# Mutating a minibinder against a DUF5666 protein

The target is a DUF5666 domain-containing protein from Pseudomonadota.

Target sequence: MQMPQLIRHCLAGLLLMAAGLSAAFAHHGWRWTDDGRFELTARVEKASLGNPHGVLTMDADGSKWVVEVGQPWRNEQAGLTDSMLAKGATLTVVGKRSANAKEQRMKAERIIIDGKNFDLYPERLPDGKK

Starting binder sequence: MQELYLKVYDLVNKVTDPRDKYLLGNLLDVIHSAPEAGVAPSFELIKEVVEEVLKKAGASEEQVREFMEFIEQQKKEVLAAQ

Predicted structure:
């Protein structure tokens, strides 16, 4: 009887596609963000790195931004060290900003430093390394 | 930080397949963020994903059962707190 295994394979395939592409699954962690991709170049004023996710306070030409990064394992997997995110660092952050246009807050999918990409959520990027 | 979050995070550290790490990382985002977004996480989906990853990683039937029971207990605690 192969029905249970076929059902498991179909469910696993659907769950993997849902985890990478499903609005319901991925949306819950990104629900507050606007659908368009956003890019910000700014200087770090403060970093609070840890679980459940890291938070950077950044300055972009006098405008203050809150930038959420991923869990610590994501920074490590990308090769992004704590010292690269320290106060004074200039980063380009690619991700999704708040759907509330008055809120200067975004969630990072990619950090760029001196032209080098650090992909925190490569599964969400069309050119992300997995 | 919730006990479920930490247990799934520990699993992220133990798996070696990057695809499994990213899948579990997305679960971590959901476990943390869904209640703040006004929705409950799907515990059934969490159990299915964790079970599949554990079996792929070679966990024993007992280890899988214990993790599934832990997730179910976490669900009961969330529902009881409402």
């Amino acid at each position: 009887m192969q029905m249970p295994q076929l059902i498991r394979h179909c469910l696993a395939g659907l769950l993997l596609m849902a985890a990478g592409l499903s609005a319901a699954f991925a949306h819950h962690g990104w629900r507050w963000t606007d659908d368009g991709r956003f890019e910000l170049t700014a200087r770090v004023e403060k970093a609070s790195l840890g679980n459940p996710h890291g938070v950077l306070t950044m300055d972009a030409d006098g405008s203050k931004w809150v930038v959420e990064v991923g869990q610590p394992w994501r920074n490590e997997q990308a090769g992004l060290t704590d010292s690269m995110l320290a106060k004074g660092a200039t980063l380009t952050v690619v991700g999704k900003r708040s759907a509330n246009a008055k809120e200067q807050r975004m969630k990072a999918e990619r950090i760029i430093i001196d032209g080098k990409n650090f992909d925190l959520y490569p599964e969400r990027l069309p050119d992300g390394k997995k | 930080m919730q006990e479920l979050y930490l247990k799934v995070y520990d699993l992220v550290n133990k798996v070696t397949d990057p695809r499994d790490k990213y899948l579990l990382g997305n679960l971590l985002d959901v476990i943390h963020s869904a209640p703040e977004a006004g929705v409950a996480p799907s515990f059934e989906l969490i159990k299915e994903v964790v079970e599949e990853v554990l079996k792929k990683a070679g966990a024993s039937e007992e280890q899988v059962r214990e993790f599934m029971e832990f997730i179910e207990q976490q669900k009961k605690e969330v529902l009881a707190a409402q």

Every structure and effect described here comes from computational prediction, not measurement.

## Trial 1: Lys21Tyr

Lys21Tyr makes predicted affinity much lower. The lysine, on the binder's second helix, rests against target Trp73. The variant cannot be placed reliably, so we can only infer that a rigid ring fits here less well than a flexible, charged chain.

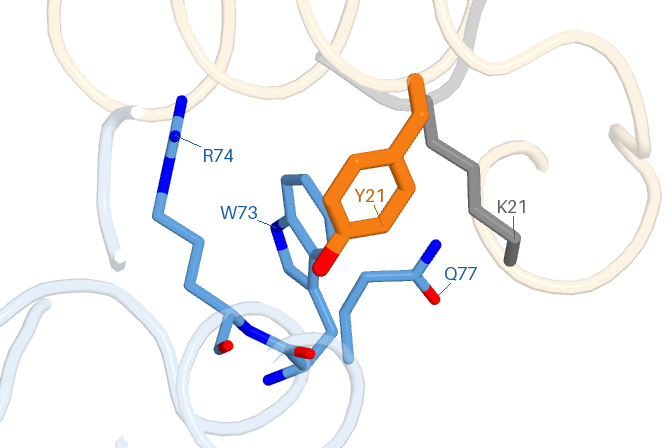
Lys21Tyr is overlaid on the earlier pose, with the old side chain gray, the new one orange, and target Trp73, Arg74 and Gln77 blue. Only one of the repeated predictions is pictured each time, with dashes for its possible hydrogen bonds; the description keeps to bonds found in a majority of the models.

## Trial 2: Asp29Asn/Ala34Ser

Asp29Asn/Ala34Ser is strongly disfavored by the calculation. Binder Asp29 forms a salt bridge with target Lys107 and hydrogen bonds with target Gln71 and Tyr121, while binder Ala34 has no lasting contact. No dependable complex emerges. We suspect the lost charge, although neither mutation is tested alone.

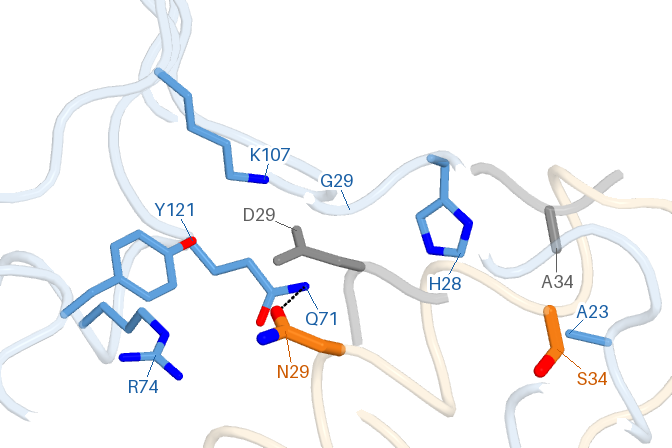
Asp29Asn/Ala34Ser appears with target Gln71, Lys107 and Tyr121.

## Trial 3: Pro18Ile

The Pro18Ile variant is predicted to bind more tightly and becomes the incumbent. Early in helix 2, proline makes no sustained contact, whereas isoleucine reaches target Gln77. Burying its branched side chain against the glutamine plausibly extends the interface.

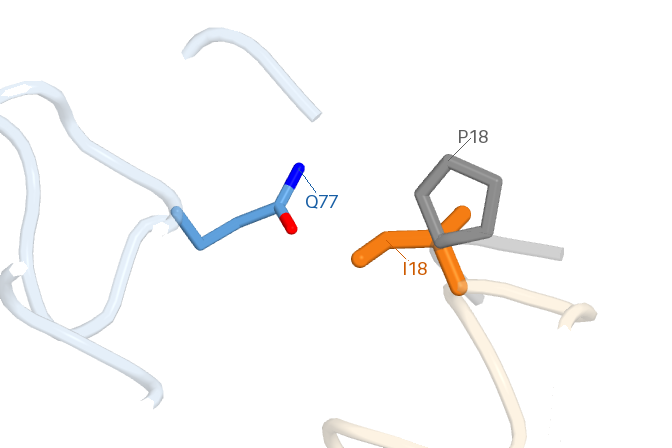
Pro18Ile is shown beside target Gln77.

## Trial 4: Val30Phe

Val30Phe is expected to reduce affinity, so valine stays. Both side chains meet target Phe25 and His28, but neighboring binder Asp29 loses its packing against target Tyr121. The larger ring may disturb the local fit.

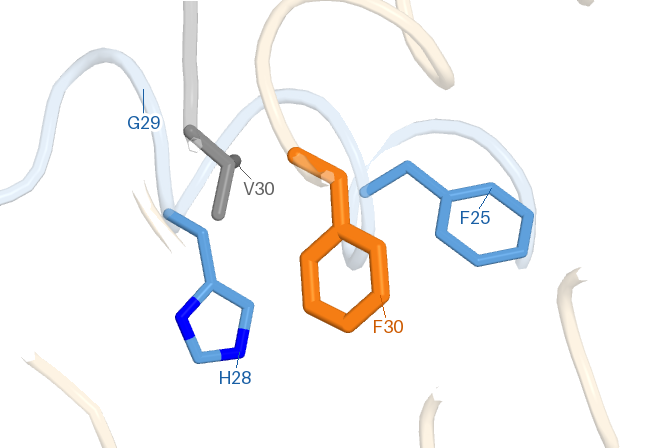
Val30Phe appears with target Phe25, His28 and Gly29.

## Trial 5: Tyr5Phe/Val12Ala/Tyr22Glu/Asp29Glu

Tyr5Phe/Val12Ala/Tyr22Glu/Asp29Glu is predicted to destabilize the complex greatly, leaving its geometry uncertain. In the incumbent, Tyr5 hydrogen-bonds to the backbone of target Pro52, binder Val12 and Tyr22 lie against target Trp73, and binder Asp29 pairs with target Lys107. The missing hydroxyl, reduced nonpolar surface and longer acid could each contribute.

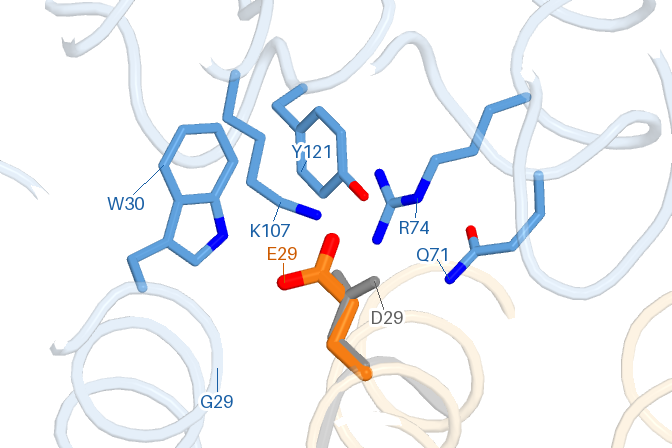
Asp29Glu is overlaid on the earlier pose near target Gln71, Lys107 and Tyr121.

## Trial 6: Leu27Ile/His32Ser/Ser42Asp/Lys56Arg

With Leu27Ile/His32Ser/Ser42Asp/Lys56Arg, predicted affinity is higher, and we carry all four forward. Binder Ile27 keeps the contact with target Phe25. Binder Ser32 still meets target Pro52 but gives up histidine's hydrogen bond to target His53. In a binder loop, Asp42 gains contact with target His28, while binder position 56 remains unengaged. The loop contact may help, but its effect is not isolated.

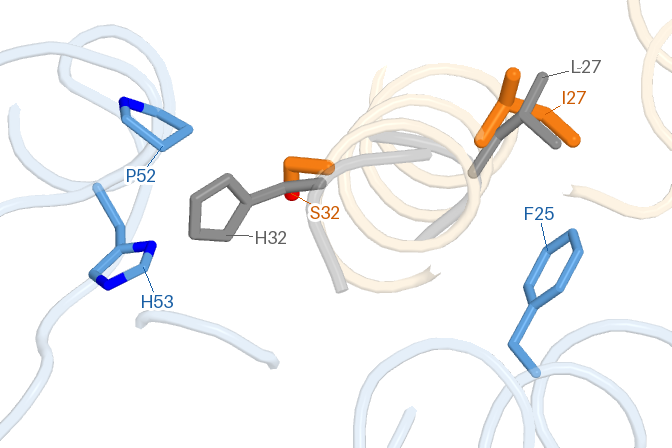
His32Ser and Leu27Ile are shown with target Phe25, Pro52 and His53.

## Trial 7: Tyr5Arg

The calculation strongly disfavors Tyr5Arg. From helix 1, the tyrosine both packs against and hydrogen-bonds to target Asn51 and Pro52. Arginine yields no trustworthy arrangement, suggesting that its flexible, charged chain cannot replace a ring holding a hydroxyl in place.

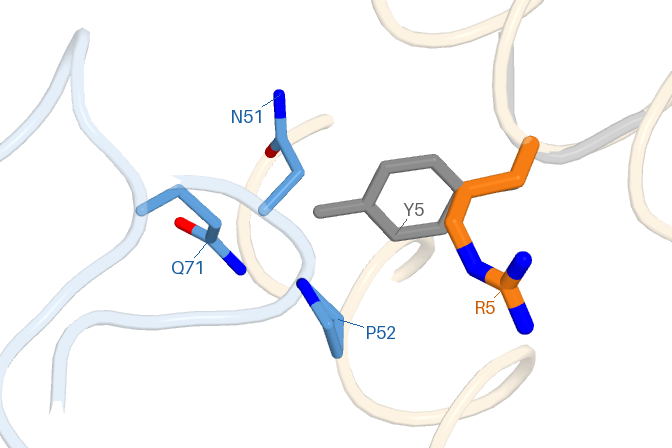
Tyr5Arg is superimposed on the earlier pose beside target Asn51, Pro52 and Gln71.

## Trial 8: Val12Pro/Asn26Asp

Val12Pro/Asn26Asp is predicted to bind far more weakly. Binder position 12 loses target Trp73, and proline may distort helix 1. Binder Asn26 touches target Phe25 and hydrogen-bonds to target Arg74 and Glu123. Aspartate forms a salt bridge with that arginine but brings like charge near the glutamate. Binder Tyr9, Ile18 and Lys21 also lose contacts, so the disturbance spreads.

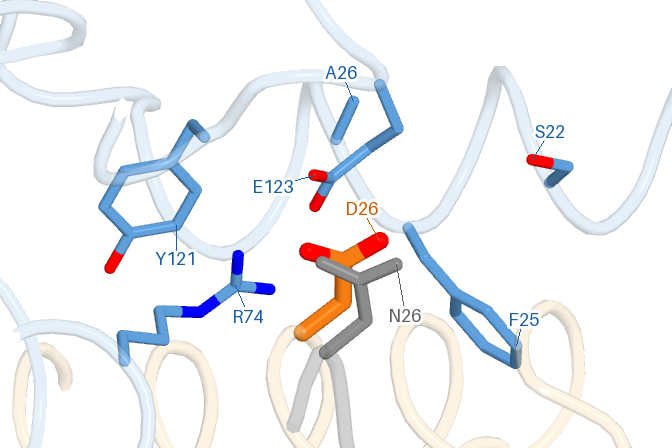
Asn26Asp appears with target Phe25, Arg74 and Glu123.

## Trial 9: Tyr9Met

Predicted affinity is much lower with Tyr9Met. This helix 1 tyrosine lies against target Asn51, Pro72 and Trp73 and hydrogen-bonds to the tryptophan's backbone. Methionine retains only the packing against that tryptophan, so hydrophobicity alone seems insufficient.

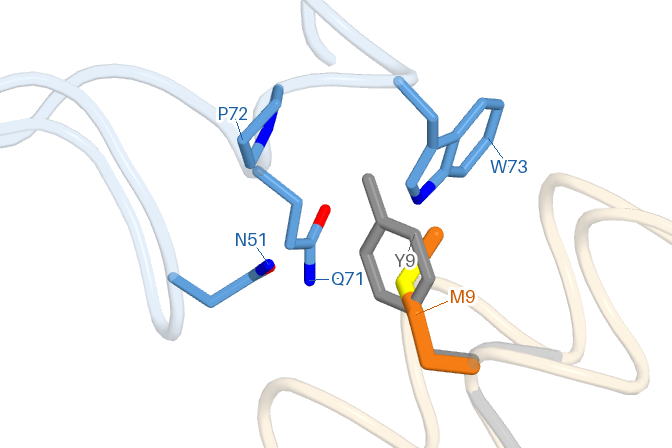
Tyr9Met is shown with target Asn51, Pro72 and Trp73.

## Trial 10: Tyr5Ser/Leu23Gly/Asn26Arg/Glu36Phe

Tyr5Ser/Leu23Gly/Asn26Arg/Glu36Phe is expected to reduce affinity sharply, and its placement is unresolved. The binder sheds the Tyr5 ring beside target Pro52 and the Leu23 side chain beside target Phe25. Arginine at binder position 26 could repel target Arg74. Binder Glu36 only grazes target Trp32 beforehand, but we cannot apportion blame.

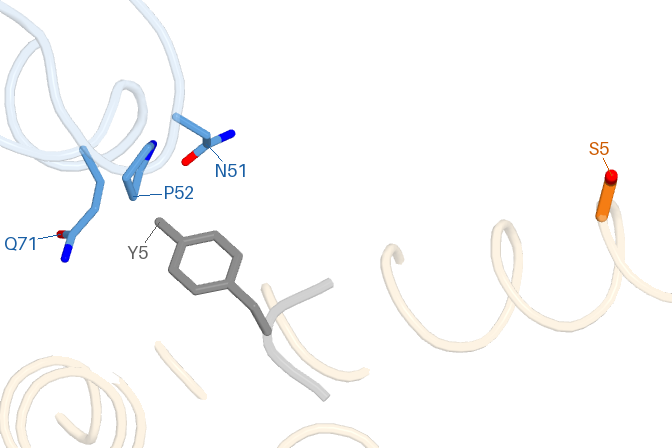
Tyr5Ser is overlaid on the earlier pose near target Asn51 and Pro52.

## Trial 11: Tyr22Glu/Glu48Arg

Tyr22Glu/Glu48Arg is predicted to destabilize the complex severely, with no reliable binding mode. Binder Tyr22 spans target Trp73, Pro122 and Glu123, so glutamate removes an aromatic surface and may introduce repulsion. Binder Glu48, on helix 3, has no persistent partner on the target, though reversing its charge could also matter.

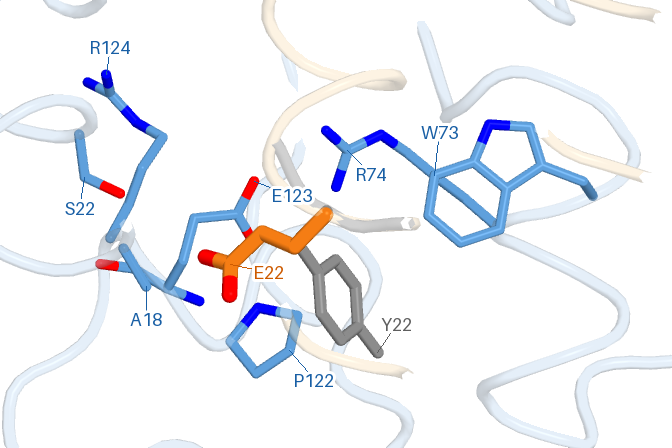
Tyr22Glu is superimposed on the earlier pose with target Trp73, Pro122 and Glu123.

## Trial 12: Tyr9Leu/Leu23Tyr/Asn26Asp/Glu36Gly

Tyr9Leu/Leu23Tyr/Asn26Asp/Glu36Gly is heavily disfavored by the calculation. Lacking a credible complex, we reason from the old contacts. Leucine cannot keep tyrosine's hydrogen bond to target Trp73, the new tyrosine may crowd target Phe25, and aspartate may repel target Glu123. Glycine could also loosen the binder's second helix.

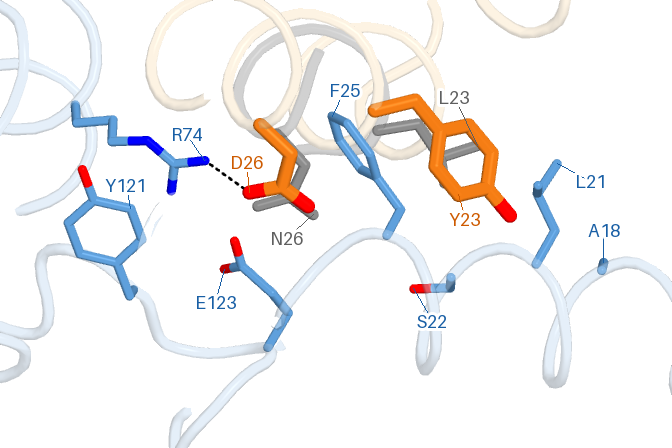
Asn26Asp and Leu23Tyr appear with target Phe25, Arg74 and Glu123.

## Trial 13: Asp42Lys/Glu48Arg

With Asp42Lys/Glu48Arg, the design is predicted to bind much more weakly. Binder position 42 loses target His28, binder position 48 still makes no lasting contact, and the binder docks differently. Two acids become bases, so altered electrostatics may be responsible, through either site or both.

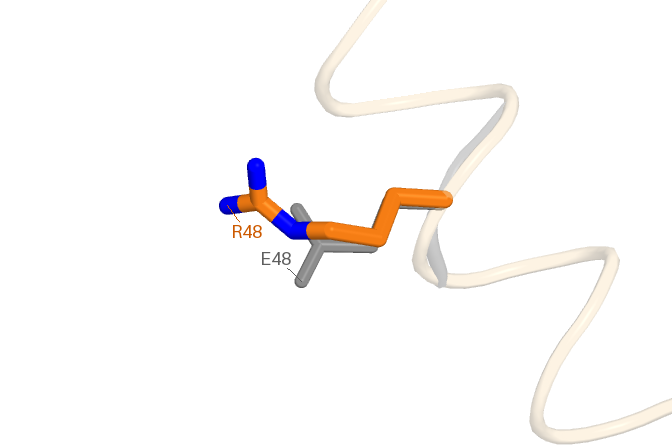
Glu48Arg is shown with the old binder overlaid on the new pose and no target residue near enough to draw.

## Trial 14: Lys21Leu

Lys21Leu is expected to reduce affinity greatly. Leucine touches target Trp73 as lysine does, so the contacts do not explain the loss. With tyrosine also disfavored here, lysine's charge or flexibility may matter.

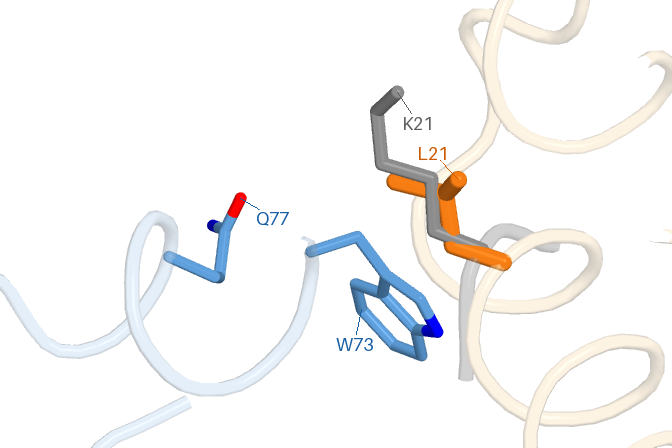
Lys21Leu is shown beside target Trp73 and Gln77.

## Trial 15: Ser33Asp/Pro35Ser

Ser33Asp/Pro35Ser is predicted to stabilize the complex, and both mutations join the incumbent. Binder position 33 stays against target Gly29 and trades a hydrogen bond to the backbone of target His28 for a salt bridge with target Arg31. Binder position 35 remains unengaged, but neighboring Glu36 gains a hydrogen bond to target His53. Charge pairing, a backbone freed from proline, or both could explain the gain.

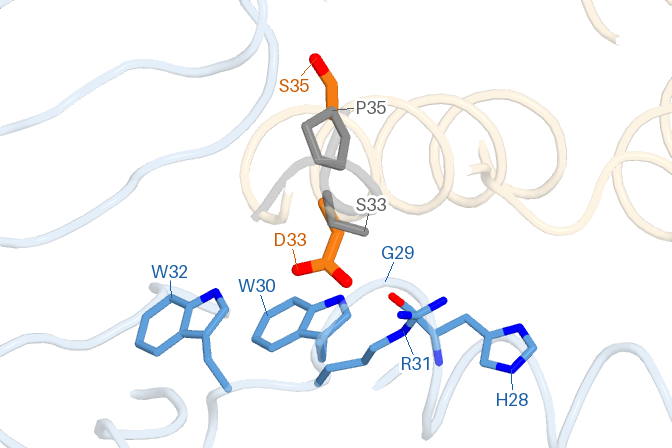
Ser33Asp/Pro35Ser appears with target His28, Gly29 and Arg31.

## Trial 16: Lys21Arg/Gly25Ala/Asn26Asp/Asp33Asn

For Lys21Arg/Gly25Ala/Asn26Asp/Asp33Asn, predicted affinity is far lower and the docking is uncertain. Asparagine cannot keep the salt bridge to target Arg31, and aspartate again risks repelling target Glu123. Alanine adds bulk where the binder's backbone hydrogen-bonds to target Gln71, while arginine enlarges the charged group near target Trp73. Any of these could contribute.

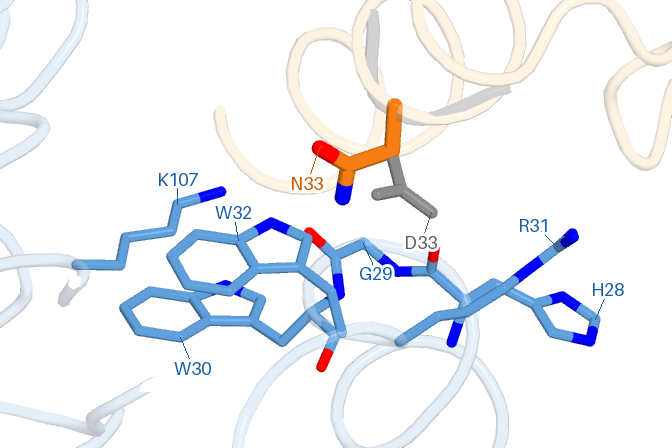
Asp33Asn is overlaid on the earlier pose near target Gly29 and Arg31.

## Trial 17: Ile18Phe/Val30Thr/Asp33Ser/Leu45Ser

Ile18Phe/Val30Thr/Asp33Ser/Leu45Ser is predicted to bind far more weakly. Binder Phe18 still reaches target Gln77, but binder Ser33 exchanges the salt bridge for its earlier hydrogen bond. Binder Thr30 loses target His28, and binder Ser45 loses target Leu21 and Ala24. The binder shifts, its Leu23 and Asn26 leaving target Phe25. New contacts, including a hydrogen bond from binder Tyr22 to target Gln77, apparently cannot compensate.

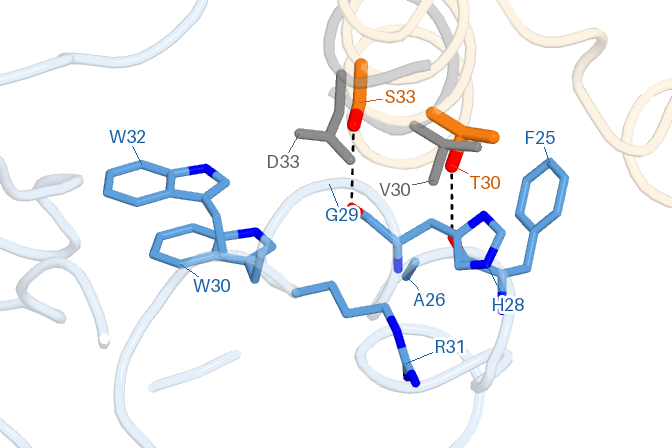
Asp33Ser and Val30Thr are shown with target Phe25, His28 and Arg31.

## Pro18Ile/Leu27Ile/His32Ser/Ser33Asp/Pro35Ser/Ser42Asp/Lys56Arg

The best design combines the mutations of trials 3, 6 and 15. Its predicted affinity is much higher than the starting binder's, and its interface is modelled with confidence.

Final binder sequence: MQELYLKVYDLVNKVTDIRDKYLLGNILDVISDASEAGVAPDFELIKEVVEEVLKRAGASEEQVREFMEFIEQQKKEVLAAQ

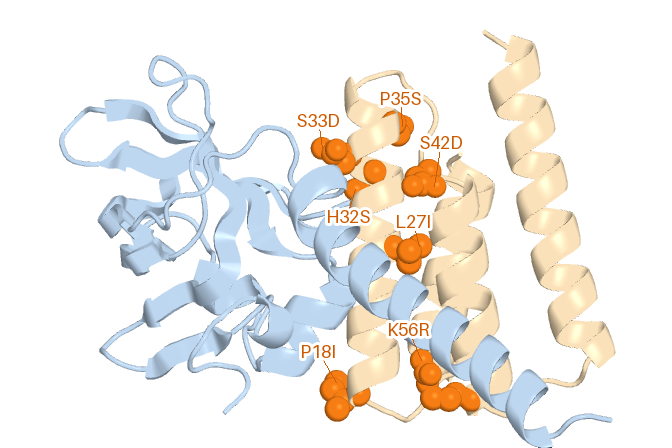
The final complex shows the target in pale blue and the binder in pale orange, with side chains that differ from the start as orange spheres.

So what does this target want from a binder? On helix 1, the predictions favor tyrosines at positions 5 and 9, combining ring packing with hydrogen bonds around target Asn51, Pro52 and Trp73. On helix 2, single mutations support isoleucine at 18, lysine at 21 and a compact valine at 30.

With less certainty, the combined mutations point to acids at binder positions 29 and 33, facing target Lys107 and Arg31, and a neutral amide at 26, near target Arg74 and Glu123. The favored design also holds Val12 and Tyr22 against target Trp73, its Leu23 and Ile27 against target Phe25, its Asp42 against target His28, and its Leu45 against target Leu21 and Ala24.

The predictions argue against replacing the interface tyrosines or putting a bulky ring at binder position 30. They also disfavor combinations that neutralize or reverse the contacting acids, place an acid near target Glu123, put proline within helix 1, or strip away nonpolar packing.